# Mutating a nanobody against a Pandoraea cupin

The target is a cupin from Pandoraea, possibly a single domain of it: MTASSTPSLITFAPAQAGEAIFDHPAEARRVSGNPQRVTRPFYTDALGEFDCGEWTCEPGAWCIAFGPHRQEYFSIIEGRIRISDLEGNASEFGPGDACVIPAGFEGVFEVVEPVRKHFVMFERKAT

The starting binder is a nanobody: QVQLVESGGGLVQAGGSLRLSCAASGRTSSIFKMGWFRQAPGKEREFVAAIRLSVGSTYYADSVKGRFTISRDNAKNTVYLQMNSLKPEDTAVYYCAATGFWDNPKDPADVSYWGQGTQVTVSS

The predicted pose of the binder on its target:
């Protein structure tokens, strides 16, 4: 028996998803509602720096504050969200739209209509 | 829905060691990172260490790097903080903290569950 020296592709087929993760925004972060979020992870690297998967969320809003090492790419498959910064500038995203939330971003993440997104979250480990 | 129970605090001389434990019970499926904050009298609660339970990657405050080690035992839903080379400035109430997948374990605003706290006192 020889071990493979190259990894296999990880597709976003339902059978390859990890266990669904059910959570809510932390209480101190909530702006409106207490929406349930469901994360279906497809891949996490060995160091826990790179995560990707599928995510759904009920309507509601909460504050986000990305640190200096965390960034997120997402694309919206269904629903509608609104992201605003601390100055109140807002952008809306619906099906087919994509966005990067860069490191250091602070603002409000609002789910306007029940949403499903594909995401990639990168967080460099500080040494 | 989740309870965090700390143990292992106490009084120790400078240069000594203590090992803290935090056991999680209840609906733990939403817990992805666990760790420790501490609070000295008159100061704000500050981050100490955290571990991402799935992969075991760790985070440390600069003030404890090289002296403290966080570890996990997933079968027991428990994390440990081994504190070596203790200094009087490590004196504080140590709080276990748990966060979800999307949360920053270094930010107290992202903490979903807190333990009751355990006192660590380091005498000179």
């Amino acid at each position: 028996m020889t071990a493979s020296s190259t990894p296999s592709l990880i597709t976003f087929a339902p059978a390859q998803a990890g266990e669904a993760i059910f959570d809510h925004p932390a209480e101190a972060r909530r702006v409106s509602g207490n929406p349930q979020r469901v994360t279906r992870p497809f891949y996490t690297d060995a160091l826990g720096e790179f995560d990707c998967g599928e995510w759904t969320c009920e309507p509601g809003a909460w504050c986000i504050a990305f640190g200096p090492h965390r960034q997120e790419y997402f694309s919206i498959i269904e629903g509608r969200i609104r992201i605003s910064d601390l100055e109140g500038n807002a952008s809306e995203f619906g099906p087919g739209d994509a966005c990067v939330i860069p490191a250091g971003f602070e603002g409000v993440f609002e789910v306007v209509e029940p949403v499903r997104k594909h995401f990639v979250m990168f967080e460099r480990k500080a040494t | 829905q989740v309870q965090l129970v700390e143990s292992g605090g106490g009084l120790v001389q400078a240069g000594g060691s203590l090992r803290l434990s935090c056991a999680a019970s209840g609906r733990t499926s939403s817990i992805f990172k666990m760790g420790w904050f501490r609070q000295a009298p008159g100061k704000e609660r500050e981050f100490v260490a955290a571990i991402r339970l799935s992969v075991g990657s760790t985070y440390y405050a600069d003030s404890v790097k090289g002296r403290f080690t966080i570890s996990r035992d997933n079968a027991k839903n428990t994390v440990y903080l081994q504190m070596n080379s203790l200094k009087p400035e490590d004196t504080a109430v140590y709080y276990c903290a748990a966060t979800g997948f999307w949360d920053n374990p270094k930010d107290p605003a992202d903490v979903s569950y807190w333990g009751q706290g355990t006192q660590v006192t380091v005498s000179s």

The site combines target strand residues (I21, D23, R37, T39, D51, R70, F119, M121), helical R29, and loop residues including L47, G48 and K125. The nanobody, numbered sequentially, reaches it mainly through its binding loops: F32 in CDR1, R52 and S57 in CDR2, and F101, W102, D107 and D110 in CDR3.

All structures and binding changes here are computed predictions, unconfirmed by measurement. A script chooses the mutations and applies them to the parent, the best design so far.

## F32L and D110F

The interaction with the target is predicted to suffer under F32L and D110F. Binder L32 lies against target I21, as F32 does. Binder F110 rests on target R29 but cannot replace the aspartate's salt bridge, a pairing of opposite charges. That loss is the likelier cause, and the starting design remains the parent.

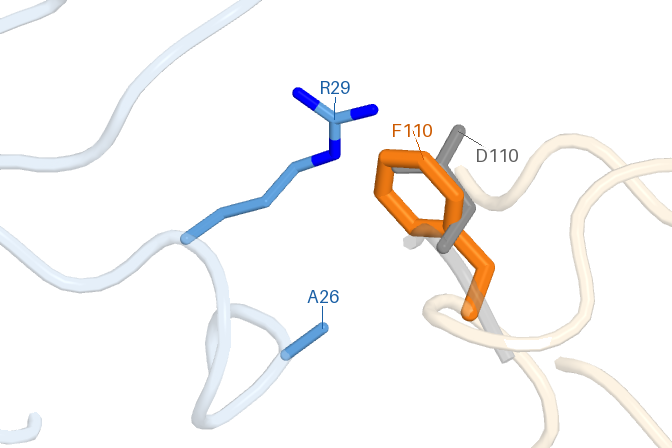
D110F beside target A26 and R29, with the old side chain in gray, the new one in orange and target residues in blue. Throughout, dashed lines are the polar contacts of just the one model drawn; the text follows the consensus of the predictions, so the two can differ.

## F32L, F101K and W102K

Predicted engagement wanes sharply with F32L, F101K and W102K, and the design is dropped. In the parent, binder F101 and W102 cover a largely hydrophobic patch including target F119 and M121. The variant cannot be placed reliably, so its contacts are unknown. Burying charged lysines there, near target R70, would plausibly be costly.

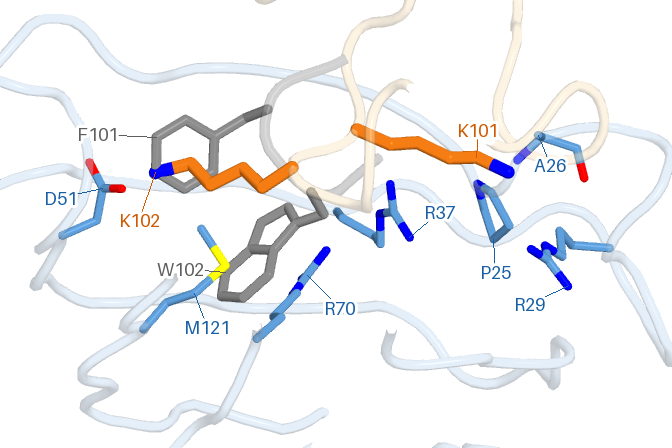
F101K and W102K laid onto the parent's pose, near target R37, D51, R70 and M121.

## T58W and W102V

Judged against the parent, T58W and W102V confer much weaker predicted binding and are discarded. Binder position 58 only grazes target K125 either way. V102 keeps the backbone hydrogen bond to target R70 but loses tryptophan's bond to T39 and its packing against W55, E72, F119 and M121.

Binder F101 trades target M121 for a backbone bond to D23, and binder D103 approaches that same D23, where like charges may repel.

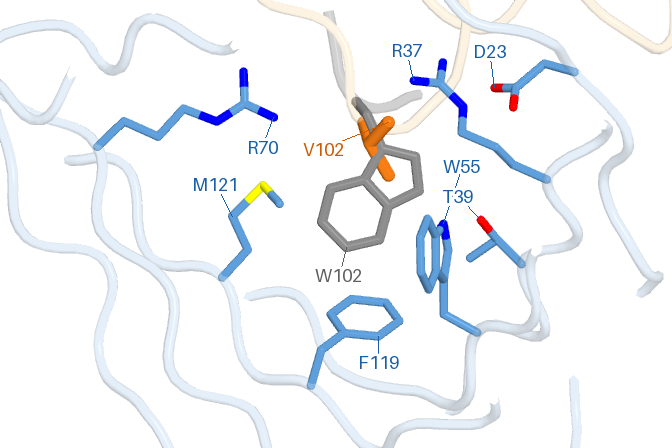
W102V among target D23, T39, W55, R70, F119 and M121.

## L53R, S57I and W102G

With L53R, S57I and W102G, the binder's modelled grip tightens, and this becomes the parent. Binder position 53 has no lasting contact before or after. I57 packs against target L47, replacing serine's bond to that backbone and its contact with K125.

G102, like valine, keeps only the backbone bond to target R70, and binder F101 again trades M121 for D23. Lost tryptophan packing therefore cannot alone explain the previous result. Glycine may let the loop settle more comfortably, although no mutation is isolated here.

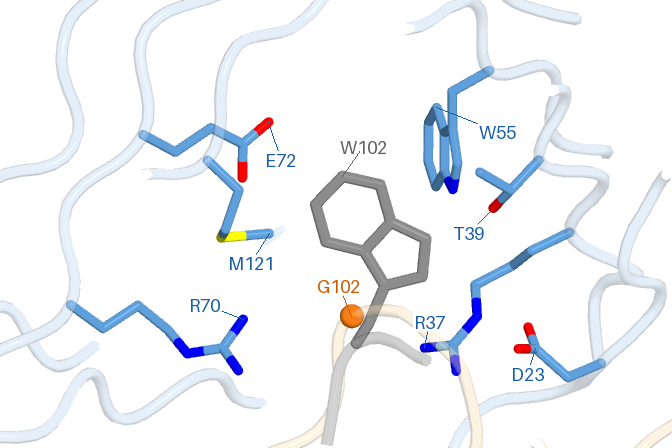
W102G among target T39, W55, R70, E72 and M121.

## G100N, D103Y and D107Q

For G100N, D103Y and D107Q, the prediction is greatly reduced binding, so the parent stays. Binder N100 meets target D23 and bonds to the H24 backbone, Y103 lies against P25 and A26 and bonds to the latter's backbone, and F101 exchanges I21 for a backbone bond to R37.

However, the salt bridges from binder D103 to target R37 and from D107 to R29 disappear. The added contacts apparently cannot compensate.

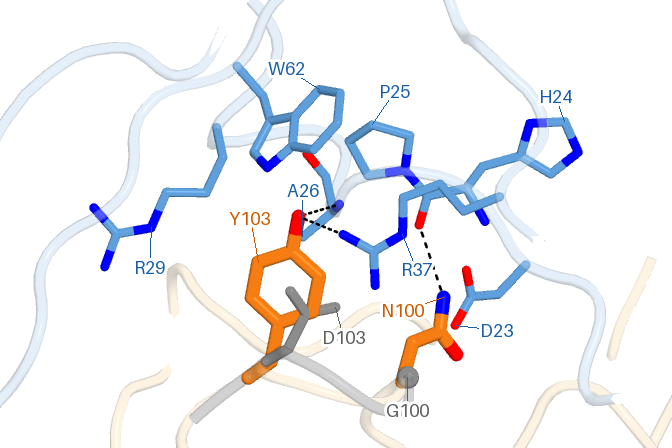
G100N and D103Y near target D23, H24, P25, A26 and R37.

## R52N, N104E and D110R

The interface with R52N, N104E and D110R is predicted to be far worse than the parent's, and the design is rejected. No trustworthy pose emerges. Binder N104 only skims target R70 in the parent, so suspicion falls on the others: R52N removes the positive partner of target D51, and D110R would set arginine against target R29.

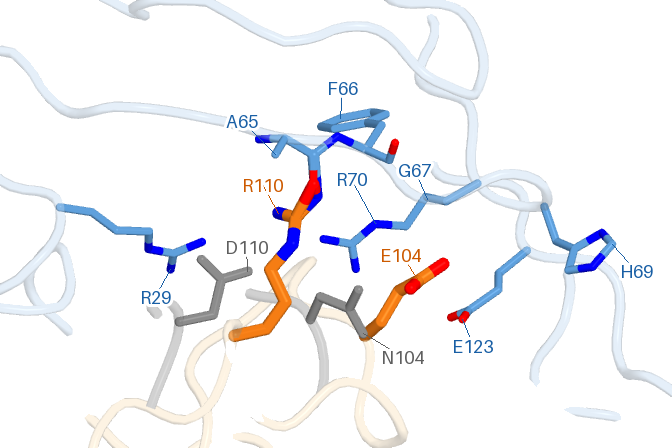
N104E and D110R near target R29, G67, R70 and E123.

## S29T and V111T

The predicted interaction is essentially unaffected by S29T and V111T, which are not kept. Binder T29 gains a backbone-to-backbone hydrogen bond with target F22, while position 111 still just brushes A26. Binder F101 loses target I21. These changes may cancel, or each may matter little.

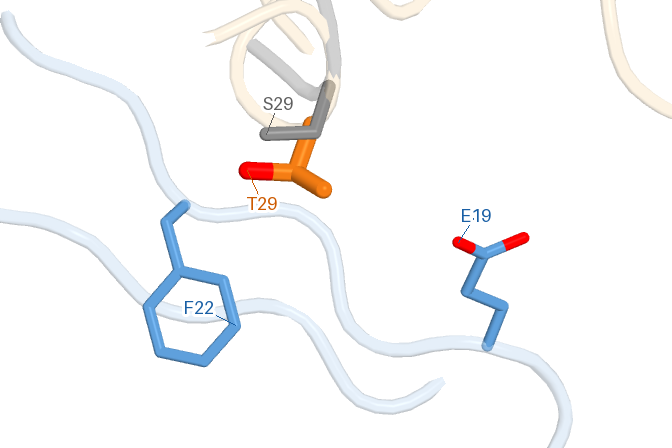
S29T beside target E19 and F22.

## D107Y and D110G

Modelled engagement falls steeply with D107Y and D110G, leaving the parent in place. Both binder aspartates give up their salt bridges to target R29: Y107 lies on G67, and G110 scarcely reaches the arginine.

Binder D103 now pairs with R29 and bonds to R70 through its backbone, while I57 gains target G48 and F101 loses I21. This rearrangement seems a poor substitute for the original acids.

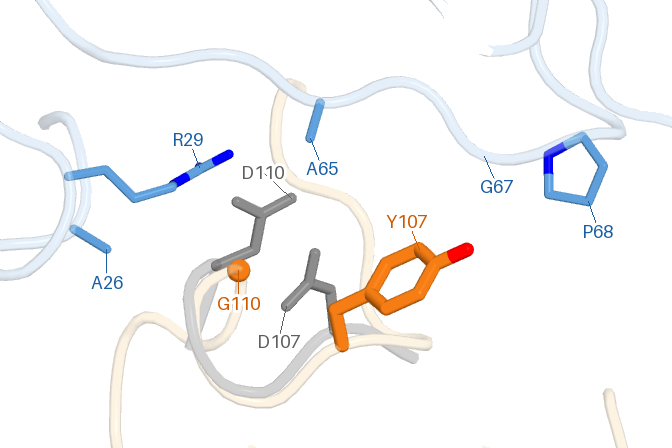
D107Y and D110G near target A26, R29, G67 and P68.

## R52T and D107V

Relative to the parent, R52T and D107V greatly diminish predicted binding and are set aside. The variant has no dependable pose. Short, neutral side chains cannot reproduce the salt bridges from binder R52 to target D51 and from D107 to R29, so the binder probably loses anchors in both CDR2 and CDR3.

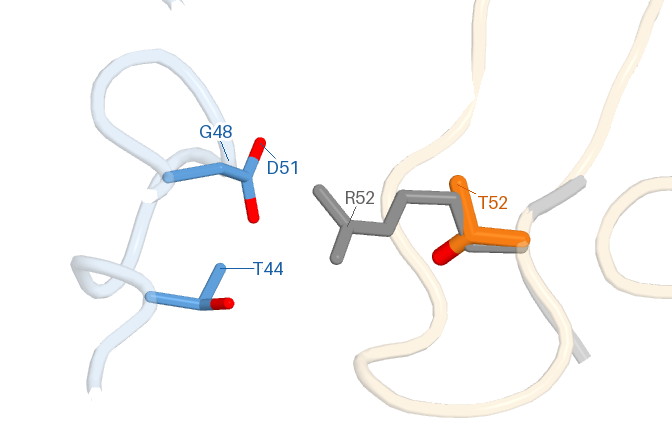
R52T laid onto the parent's pose, near target T44, G48 and D51.

## K33R, I57S and D103E

K33R, I57S and D103E leave the computed grip about as it was, and the parent stands. Binder R33 gains a salt bridge to target E123, but stays near positive R70 and also approaches K125. S57 swaps packing on target L47 for a bond to its backbone.

Binder E103 preserves the bridge to target R37 and adds a backbone bond to R70, suggesting that either acid can serve here.

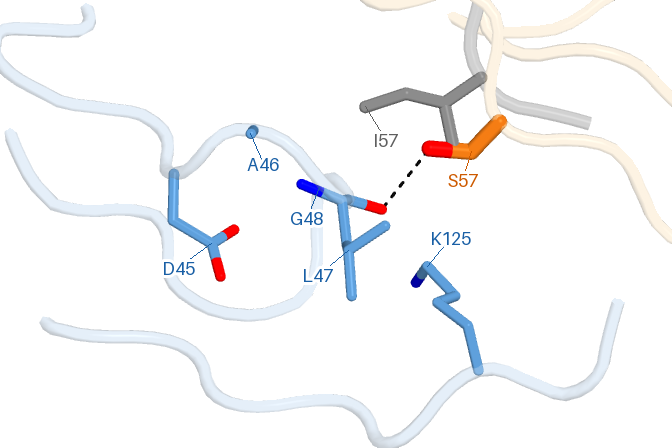
I57S beside target A46, L47, G48 and K125.

## N104S and A109L

The call for N104S and A109L is enhanced predicted binding, making this the parent. Binder position 104 remains at the fringe of target R70, and I57 picks up G48. L109, like alanine, rests on target R29. An arginine has a hydrocarbon stem as well as a charged tip, and leucine may cover that stem better.

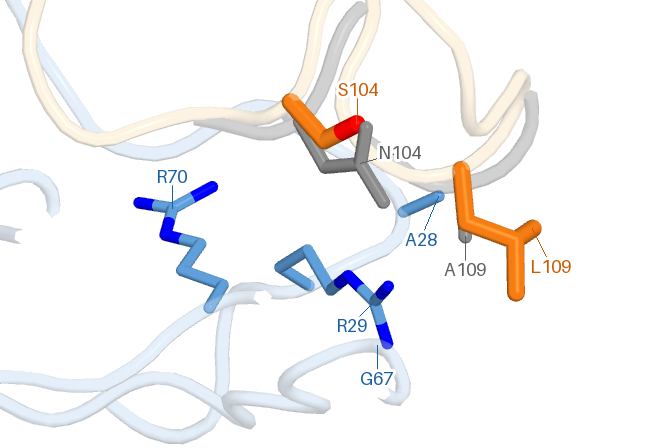
N104S and A109L near target A28, R29, G67 and R70.

## S29G and R52Y

With S29G and R52Y, the interface is expected to be much poorer, and neither is retained. Binder position 29 stays marginal to target I21 and F22, while S30 gains contact with D23.

Binder Y52 keeps the hydrogen bond to the target G48 backbone and even bonds to D51, but it is neutral. The missing salt bridge is the likely problem, though added flexibility from G29 could contribute.

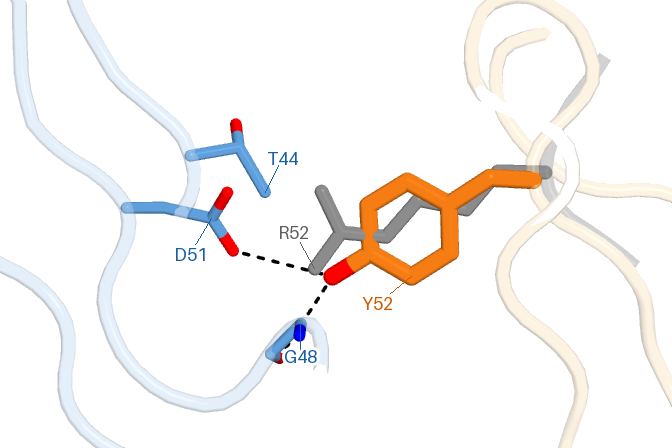
R52Y facing target T44, G48 and D51.

## S29F and S104N

S29F and S104N have little effect on the predicted interaction, so the parent is unchanged. Binder F29 packs against target F22 with no evident payoff, and N104 remains peripheral to R70. Since restoring asparagine seems harmless, A109L probably drove the earlier gain, unless F29 masks a loss here.

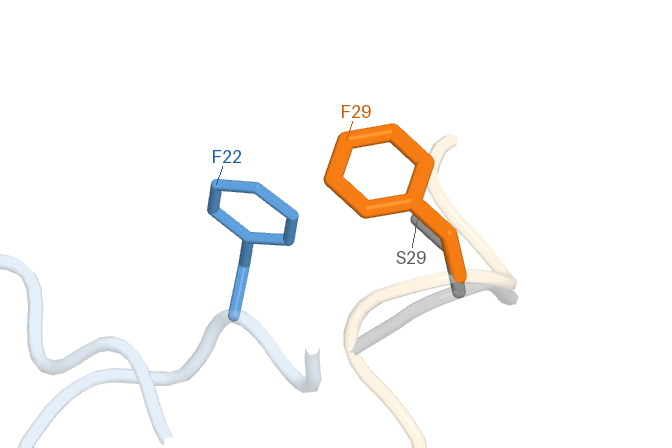
S29F beside target F22.

## F101P, S104I and D110E

Predicted engagement drops heavily with F101P, S104I and D110E, and the design is abandoned. Binder P101 retains target I21 and T39 but loses D51 and F119. It also loses the backbone bond to D23, as expected for a residue with no backbone NH.

Binder I104 gains packing on target F66 and R70, E110 keeps the R29 bridge, and S30 and R52 add bonds to target F22 and T44 respectively. Proline is thus the leading suspect.

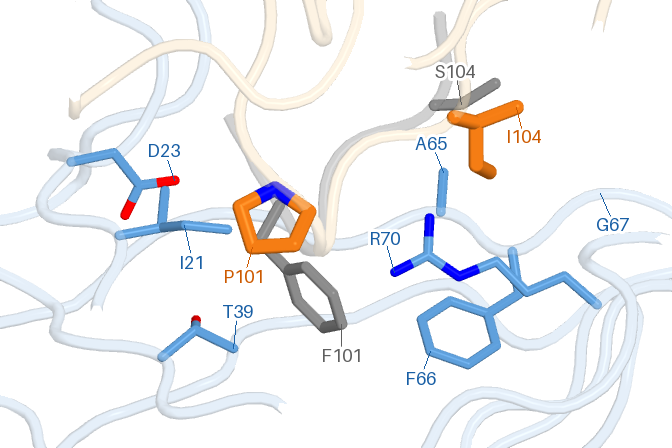
F101P and S104I near target I21, D23, T39, F66 and R70.

## I31P and F32Y

Compared with the parent, I31P and F32Y improve predicted binding, and both are carried forward. Binder position 31 has no persistent target contact in either form, and Y32 sits on target I21 as phenylalanine does. The contacts do not explain the gain. Proline might stiffen CDR1 in a useful shape.

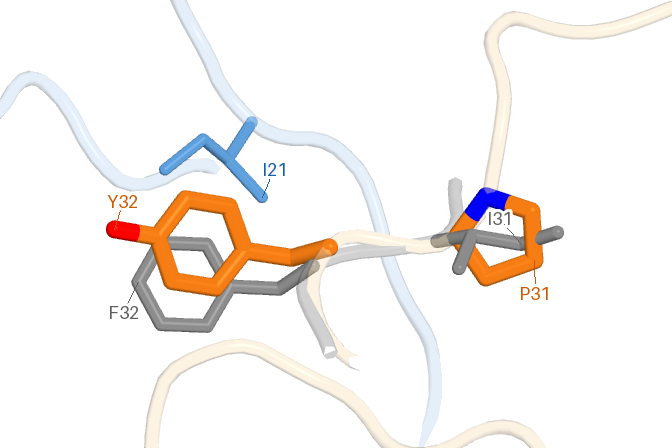
I31P and F32Y near target I21.

## R53L, D107H and D110T

Under R53L, D107H and D110T, the modelled grip loosens greatly, so the parent is retained. Binder L53 loses arginine's glancing contact with target E19, A20 and I21. H107 disengages and T110 merely lies against target R29, leaving neither salt bridge.

Binder L109 also loses R29, and F101 loses I21. The acids may therefore help position the surrounding loop.

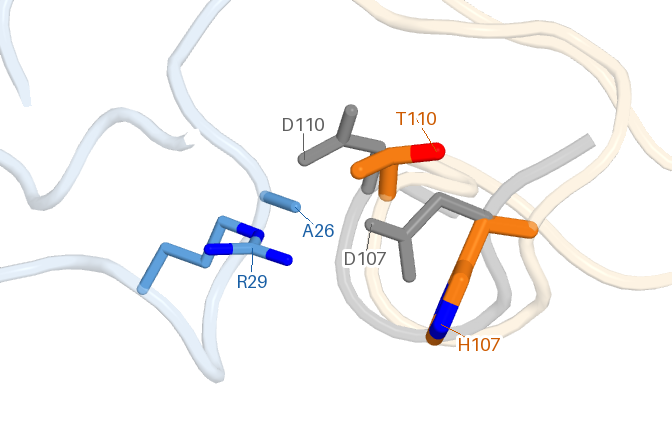
D107H and D110T near target A26 and R29.

## Y32F and I57S

The predicted interface with Y32F and I57S roughly equals that of the parent, which stays. Binder F32 still meets target I21, and S57 exchanges packing on G48 for a bond to the L47 backbone. Binder V55 gains target T44, Y59 loses K125, and K33 nears the like-charged R70.

Tyrosine's hydroxyl appears dispensable, which points tentatively to P31 as the source of the earlier improvement.

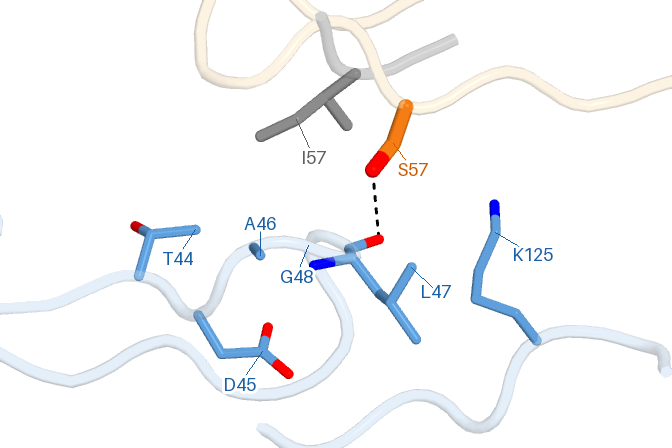
I57S near target T44, L47, G48 and K125.

## The resulting nanobody

The best design overall carries I31P, F32Y, L53R, S57I, W102G, N104S and A109L: QVQLVESGGGLVQAGGSLRLSCAASGRTSSPYKMGWFRQAPGKEREFVAAIRRSVGITYYADSVKGRFTISRDNAKNTVYLQMNSLKPEDTAVYYCAATGFGDSPKDPLDVSYWGQGTQVTVSS

Its predicted binding is far better than that of the starting design, and its interface is modelled with confidence.

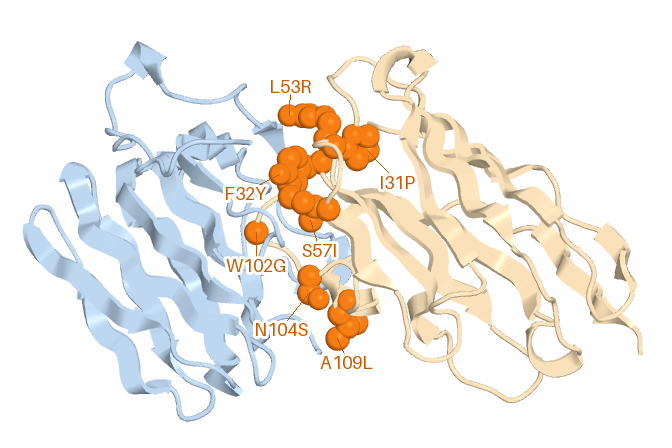
The final complex, with the target in pale blue, the binder in pale orange and side chains that differ from the start as orange spheres.

## What this target wants

The predictions favor matching the target's charges: arginine at binder 52 for target D51, an acid at binder 103 for R37, and aspartates at binder 107 and 110 for R29. Every design that removes one of these charges fares worse, although always alongside other mutations.

They also favor phenylalanine at binder 101 over target I21, T39 and F119, with its backbone free to bond to D23. Glycine at binder 102 suffices for the backbone bond to target R70, leucine at 109 suits R29, and either tyrosine or phenylalanine at 32 suits I21. Proline at binder 31 may help indirectly.

Binder positions 29 and 57 look tolerant, and T58 and Y59 add contact with target K125. Avoid neutralizing or reversing the paired charges, putting lysines at binder 101 and 102, or placing proline at 101. In these models, extra contacts at the rim do not make up for disrupting those central interactions.